# Mutating a nanobody against a Phyllobacteriaceae toxin

Target, a toxin from Phyllobacteriaceae (possibly one domain of it): MAHRIRLRPRARADMLDIWKYVAAENERAAEKIIARINDVFLLLASEPEAGRRRSELSEGLRSFPAGSYVVFYEVREKTVDIVRVVSGYRDITGDLMNE

Starting nanobody, numbered sequentially along the chain: QVQLVESGGGVVQPGRSLRLSCAASGSLSSFKLLGWYRQAPGKQRELVASIFTSSGIPNYADSVKGRFTISRDNSKNTMYLQMNSLKPEDTAVYYCYAASSTVIGGGDQEVYEYWGQGTQVTVSS

Predicted starting complex, target first:
Amino acid sequence: MAHRIRLRPRARADMLDIWKYVAAENERAAEKIIARINDVFLLLASEPEAGRRRSELSEGLRSFPAGSYVVFYEVREKTVDIVRVVSGYRDITGDLMNE
Amino acid sequence: QVQLVESGGGVVQPGRSLRLSCAASGSLSSFKLLGWYRQAPGKQRELVASIFTSSGIPNYADSVKGRFTISRDNSKNTMYLQMNSLKPEDTAVYYCYAASSTVIGGGDQEVYEYWGQGTQVTVSS
Repeated sequence: MAHRIRLRPRARADMLDIWKYVAAENERAAEKIIARINDVFLLLASEPEAGRRRSELSEGLRSFPAGSYVVFYEVREKTVDIVRVVSGYRDITGDLMNE
Repeated sequence: QVQLVESGGGVVQPGRSLRLSCAASGSLSSFKLLGWYRQAPGKQRELVASIFTSSGIPNYADSVKGRFTISRDNSKNTMYLQMNSLKPEDTAVYYCYAASSTVIGGGDQEVYEYWGQGTQVTVSS
């Protein structure tokens, strides 16, 4: 069975932004945060319905925590599409999907 | 290529304990996620417990929290599921699970999953 984790372009940018933000102070901490988030991606590929439904933000959207960050994703037939990875301290609104 | 073999299943009375073991032909440390799934007759296979190899952080299904513990012993290349306070609802075939991934570009990953053959756990009076 083929499983795939696919990062949408904005999620790729989110991951780079997280790296840059954290690594400015501590590169090892940045490595750990990115590894923690990637671990969550793998868990979601193995258990796609683990995340909380977030239909109030967008139809089909789910979220799952990754430390101080939140992973937003959608489940497709053969992939888990990572939509966004954002700080858990942000006010989360429907505009998240349009940024 | 990689083989996972479960042991420790059996028939036990409610309230008793069992410990499942999973032995691997390759190093368990080479996988990113290890875990246990179960499937009861007529039900979908469900996650019971998993553990990330890098952080050691476990994840449990709500139905087993506080009763089951996932662990591993790297010196024996073995993963365990300690099952306490067993209930008839825990009756199922239990499968050892391991996953790895490969980056294929842009942060995308191809996920590879490995499954054991299963071991029966039956909880009944």

All structures and binding effects here are computed predictions, not experimental measurements.

## 1. I57R

Due to I57R, the predicted interaction was reinforced. The binder's Ile57, in CDR2, had only grazed Arg36 on a target helix. The new arginine lay close to that same residue, a pairing of positive charges that would normally be unfavorable, so the contacts did not explain the gain. This candidate became the running best.

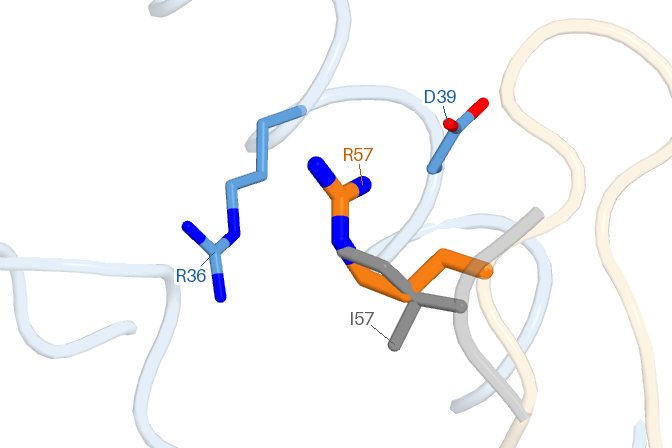
I57R with target Arg36 and Asp39, showing the old side chain in gray, the new one in orange and the target's residues in blue. In every panel, a dashed line is a polar contact in that particular model; a bond that most other predictions lack is treated as absent in the text.

## 2. L33M

L33M rendered the binder less potent at binding the target, according to the prediction. Leu33, in CDR1, had rested against the target's helical Leu42 and Leu43. Methionine gave up both and merely brushed target Asn38, and the binder changed position. The compact, branched leucine probably suited this hydrophobic patch better than a flexible chain did. Leu33 was kept.

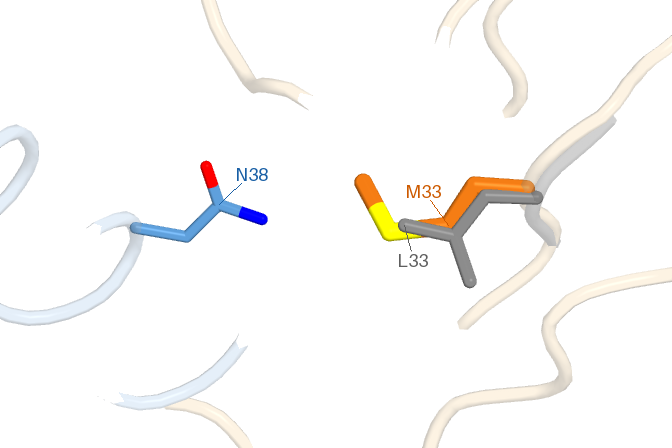
L33M with target Asn38, the old binder overlaid on the new pose.

## 3. Q109Y

Predicted affinity for the target after Q109Y was sharply reduced. Gln109, in CDR3, had lain against Ile5 of the target's strand and formed a backbone-to-backbone hydrogen bond with it. Tyrosine preserved this, reached target Phe41 and hydrogen-bonded to target Asn38, while binder Glu113 gained a hydrogen bond to target His3. The added contacts gave no reason for the loss, though a rigid ring may have been hard to fit between strand and helix. The mutation was dropped.

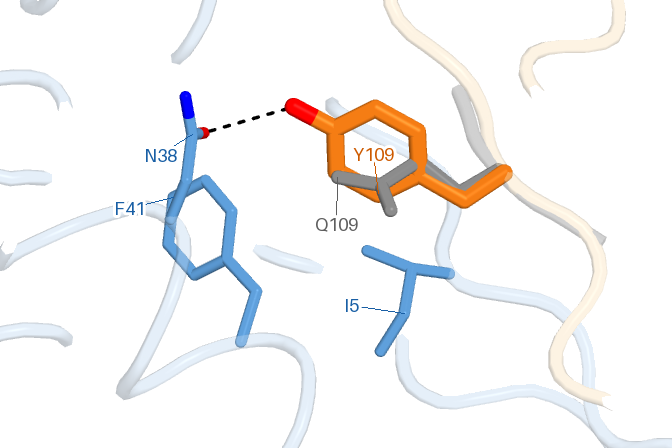
Q109Y with target Ile5, Asn38 and Phe41.

## 4. F52Y

Due to F52Y, the modelled interaction was undermined. In the running best, Phe52 of CDR2 leaned on the target's helical Asp39. Tyrosine held that contact and added a hydrogen bond to the Asp39 backbone. The new bond may not have repaid the cost of enlarging the ring and drawing its hydroxyl out of water. Phenylalanine stayed.

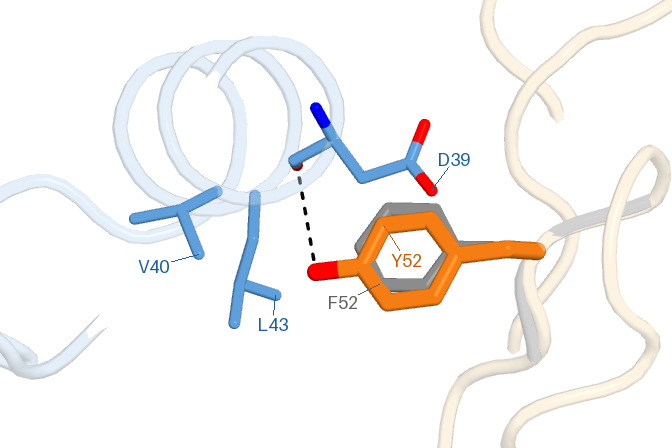
F52Y with target Asp39, Val40 and Leu43.

## 5. Q109M

Q109M left the binder's predicted potency about where it was. Methionine retained glutamine's backbone hydrogen bond and packing with target Ile5, and also touched Asn38, Phe41 and Leu42 on the target. The binder moved, and its Glu110 gained a salt bridge to target Arg4. Set beside the tyrosine result, this suggested that position 109 tolerated a slender, flexible chain, whether polar or not. The running best was unchanged.

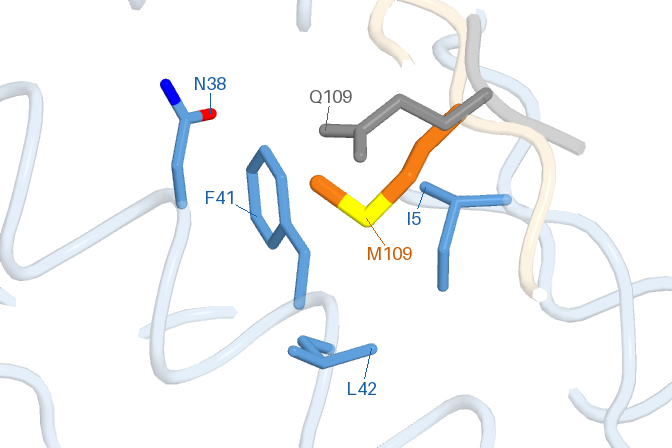
Q109M with target Ile5, Asn38, Phe41 and Leu42.

## 6. V111F

Computed affinity for the target after V111F was greatly reduced. Val111, in CDR3, had nestled among Ile5 of the target's strand and Leu42 and Ala45 of its helix. With phenylalanine there, the binder could not be placed reliably, so no new contacts could be assigned. A hydrophobic niche that fitted valine was probably too small for an aromatic ring. Valine was retained.

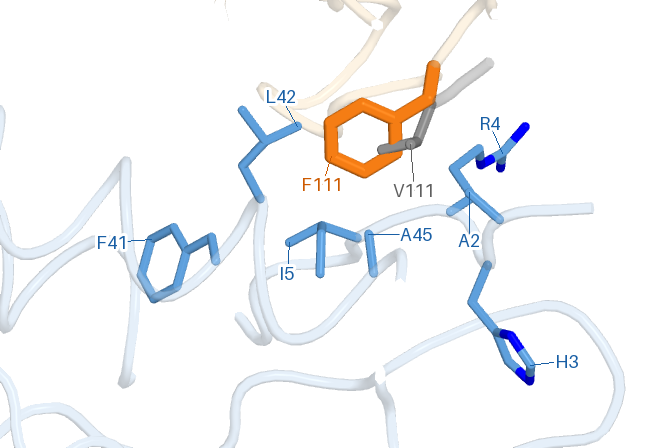
V111F with target Ala2, His3, Arg4, Ile5, Phe41, Leu42 and Ala45.

## 7. G107D

Due to G107D, the predicted interaction was weakened. Gly107, within a run of glycines in CDR3, had made only glancing contact with target Leu7. Aspartate met the target's helical Arg12 and formed a salt bridge with it. The binder also shifted, and its Tyr97 gained a hydrogen bond to target Ser46. These favorable-looking contacts did not account for the result; a short side chain branching near the backbone may have constrained the loop. Glycine was kept.

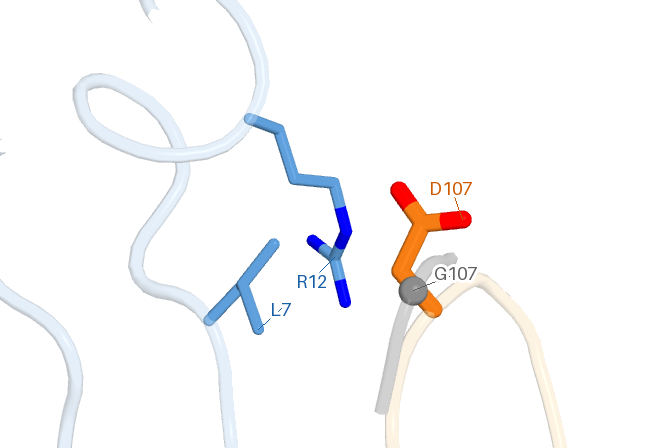
G107D with target Leu7 and Arg12.

## 8. Y112H

Y112H rendered the binder neither clearly more nor clearly less potent in the model. Neither tyrosine nor histidine at this CDR3 position engaged the target consistently, which likely explained the tolerance. Elsewhere, the binder's framework Tyr37 gained packing and a hydrogen bond with target Glu47, and binder Val111 reached target His3, without net benefit. The candidate was not carried forward.

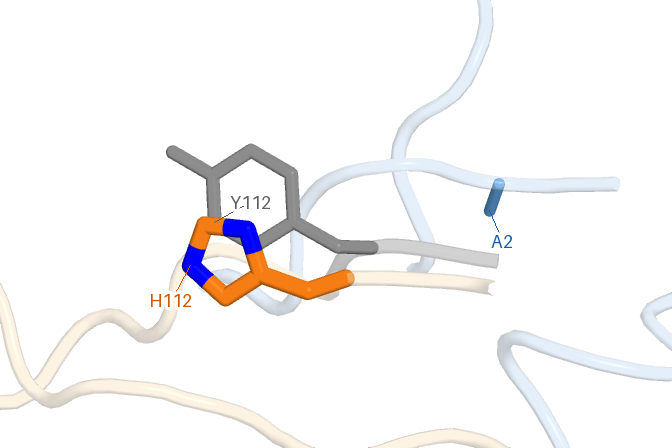
Y112H with target Ala2.

## 9. I104P

Predicted affinity for the target after I104P was much lower. Ile104, in CDR3, had lain against Arg4 of the target's strand. Proline made no lasting contact with the target, and the binder settled differently. Binder Glu110 gained packing and a salt bridge with Arg4, but this did not compensate. Proline probably both removed a useful nonpolar contact and restricted the loop's backbone. The mutation was discarded.

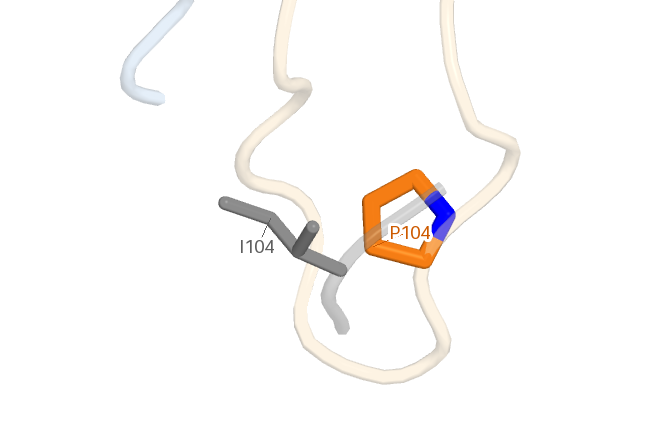
I104P with the old binder overlaid on the new pose and no target residue near enough to draw.

## 10. F52W

Due to F52W, the computed interaction was severely undermined. Tryptophan kept phenylalanine's contact with target Asp39 and extended to Leu42 and Leu43 on the same helix. The binder was repositioned, with its Tyr37 gaining a hydrogen bond to target Glu47 and its Val111 touching target His3. Both larger aromatics had now fared worse than phenylalanine, the largest by more, which suggested limited room against the helix. Phe52 remained.

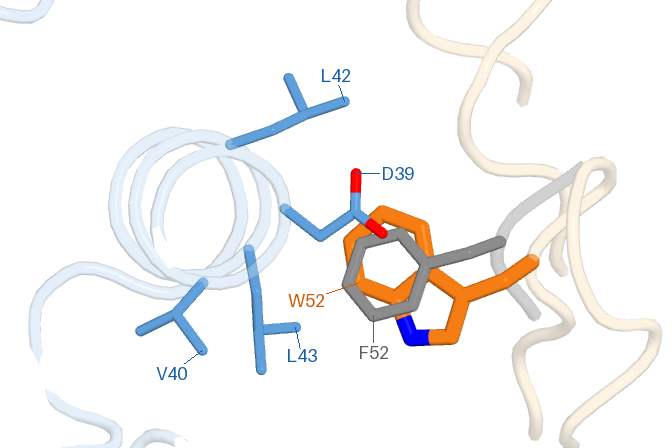
F52W with target Asp39, Val40, Leu42 and Leu43.

## 11. A99L

A99L rendered the binder more potent at binding the target, as modelled. Ala99, early in CDR3, had scarcely reached target Leu42. Leucine sat against both Leu42 and Ser46, plausibly filling a gap over the helix with nonpolar surface. The binding position adjusted as well: binder Tyr37 gained packing and a hydrogen bond with target Glu47, and binder Gln109 a hydrogen bond to target Asn38. This candidate, carrying I57R/A99L, became the running best.

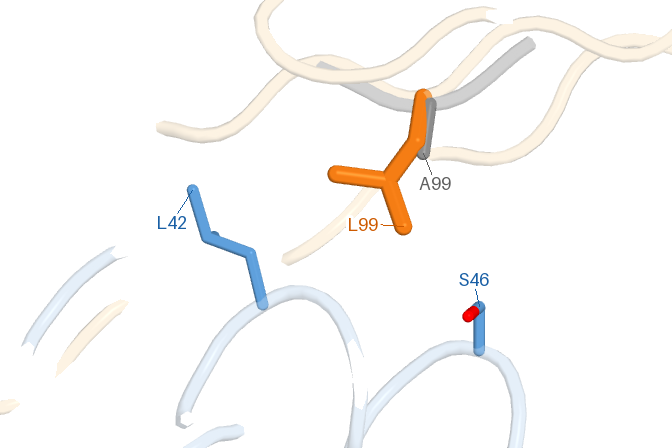
A99L with target Leu42 and Ser46.

## 12. Q109Y

Predicted affinity after Q109Y, this time alongside Leu99, was sharply reduced. Binder Gln109 already hydrogen-bonded to target Asn38, in addition to its packing and backbone bond with target Ile5. Tyrosine reproduced all of this and added target Phe41, while binder Asp108 gained a salt bridge to target Arg12. Again the contacts did not explain the loss, but its recurrence supported the inference that the ring fitted poorly. Glutamine stayed.

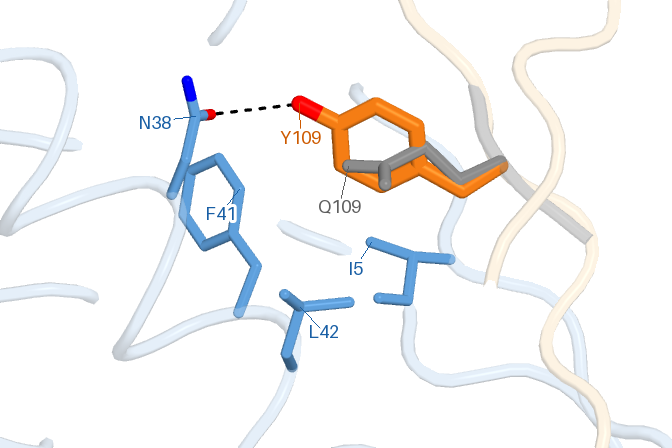
Q109Y with target Ile5, Asn38, Phe41 and Leu42.

## 13. E113D

Due to E113D, the modelled interaction was weakened. Glu113, late in CDR3, had skimmed the target's Met1, His3 and Ser46. Aspartate, with the same charge on a shorter chain, traded these light contacts for a hydrogen bond to His3. Glutamate's longer reach may have mattered, although such faint contacts were thin evidence. The mutation was not adopted.

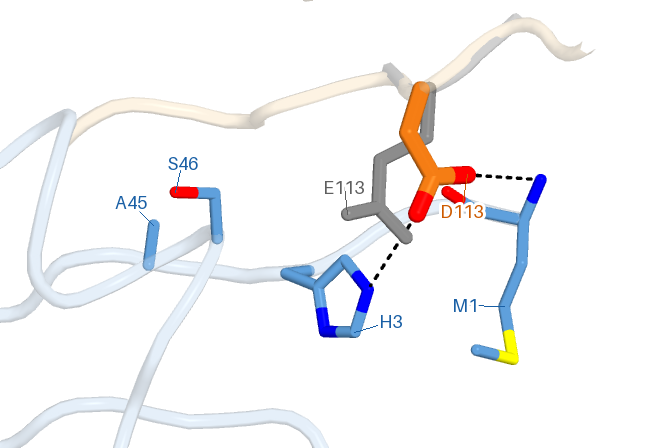
E113D with target Met1, His3, Ala45 and Ser46.

## 14. G107R

G107R left the binder about equally potent in the prediction. Where glycine had just grazed target Leu7, arginine stretched along both Leu7 and Met15 of the target. Meanwhile, neighboring binder Gly106 lost its backbone hydrogen bond to target Arg12. The packing offered by the long, flexible side chain may have offset that loss. The running best stood.

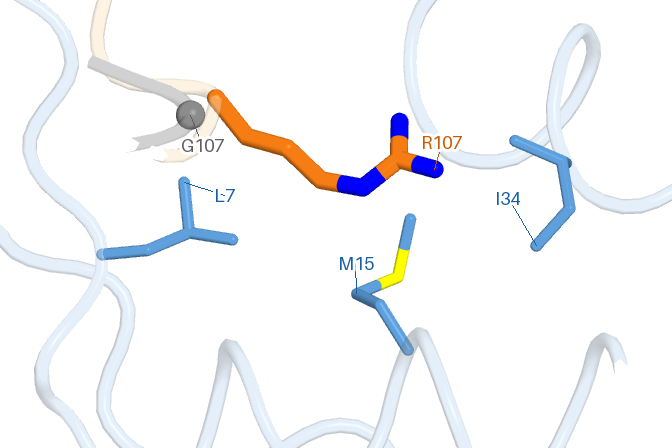
G107R with target Leu7, Met15 and Ile34.

## 15. I104L

Computed affinity for the target after I104L was essentially unchanged. Leucine lay against target Arg4 just as isoleucine had. Together with the proline result, this suggested that the position needed an aliphatic side chain able to reach the arginine, with the exact branching mattering little. Isoleucine was retained.

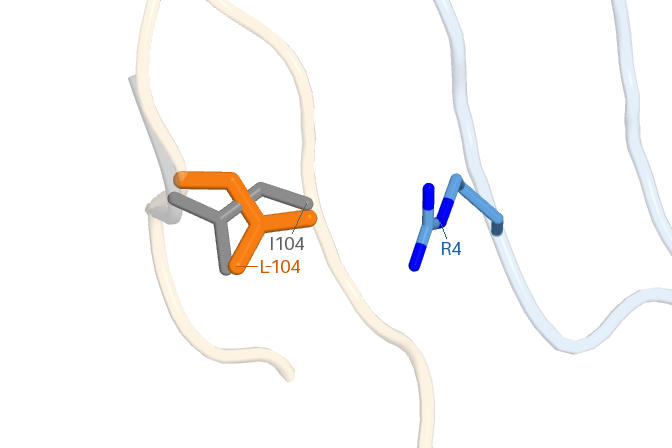
I104L with target Arg4.

## 16. S54A

With S54A, the predicted interaction was largely undisturbed. Ser54, in CDR2, had hydrogen-bonded to target Asp39 in the starting design, but in the running best it only brushed that residue. Alanine had no persistent target contact, so the hydroxyl was apparently contributing little by this stage. The mutation was not carried forward.

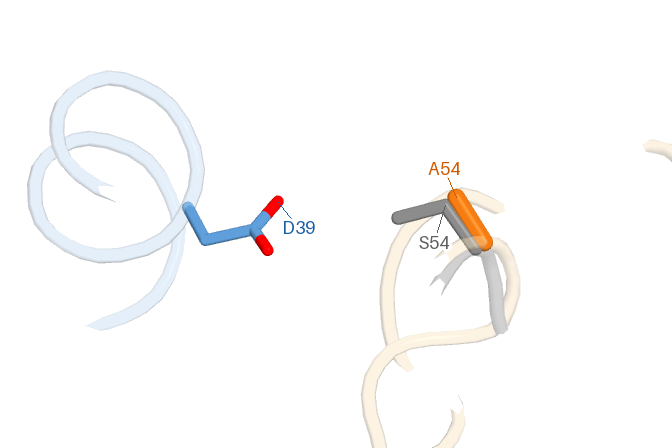
S54A with target Asp39.

## 17. G107V

G107V rendered the binder less potent at binding the target in the model. Valine replaced glycine's faint touch on target Leu7 with packing against both Leu7 and Arg12, and binder Gly106 lost its backbone hydrogen bond to Arg12. Arginine had cost the same bond without a net penalty, so that loss alone was not the explanation. Valine and aspartate both branch near the backbone and both pressed against target Arg12, which may have crowded this turn. Glycine stayed.

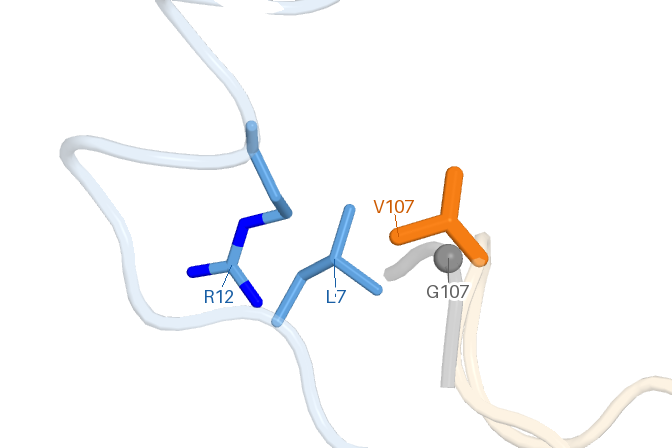
G107V with target Leu7 and Arg12.

## The final design

The best design overall carried I57R/A99L. It was predicted to bind far better than the starting nanobody, and its interface was modelled with confidence.

Final sequence: QVQLVESGGGVVQPGRSLRLSCAASGSLSSFKLLGWYRQAPGKQRELVASIFTSSGRPNYADSVKGRFTISRDNSKNTMYLQMNSLKPEDTAVYYCYALSSTVIGGGDQEVYEYWGQGTQVTVSS

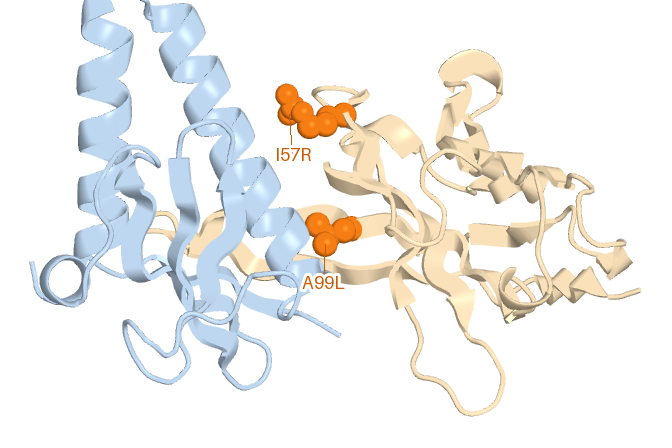
The whole final complex, with the target in pale blue, the binder in pale orange and the side chains that differ from the start as orange spheres.

## What the predictions favored against this target

The predictions favored a CDR3 running along the target's strand from His3 to Leu7. Binder Gln109 and Val111 paired backbone to backbone with Ile5 and His3, respectively, and binder Asp108 bonded to the Leu7 backbone while resting on Arg6. Target Arg4 was met by the binder's acidic Glu110 and an aliphatic residue at 104, either isoleucine or leucine. Position 109 suited a flexible glutamine or methionine, and position 111 a small hydrophobic valine.

Over the target's helix, they favored moderately sized nonpolar side chains on the binder: leucine at 99 against Leu42 and Ser46, phenylalanine at 52 against Asp39, and leucine over methionine at 33. Binder Lys32 and Tyr97 also covered this helix, and framework Tyr37 and Leu47 met target Glu47, though these binder positions were not varied. Arginine was preferred to isoleucine at binder position 57 despite the nearby target Arg36, for reasons that remained unclear. Binder positions 54 and 112 tolerated the substitutions tried.

The changes to avoid in the binder were aromatic rings at 109 or 111, larger rings at 52, proline at 104, aspartate or valine at 107, and shortening Glu113. Extra hydrogen bonds and salt bridges often accompanied weaker predicted binding, so the fit of a side chain appeared to matter more than the contacts it added.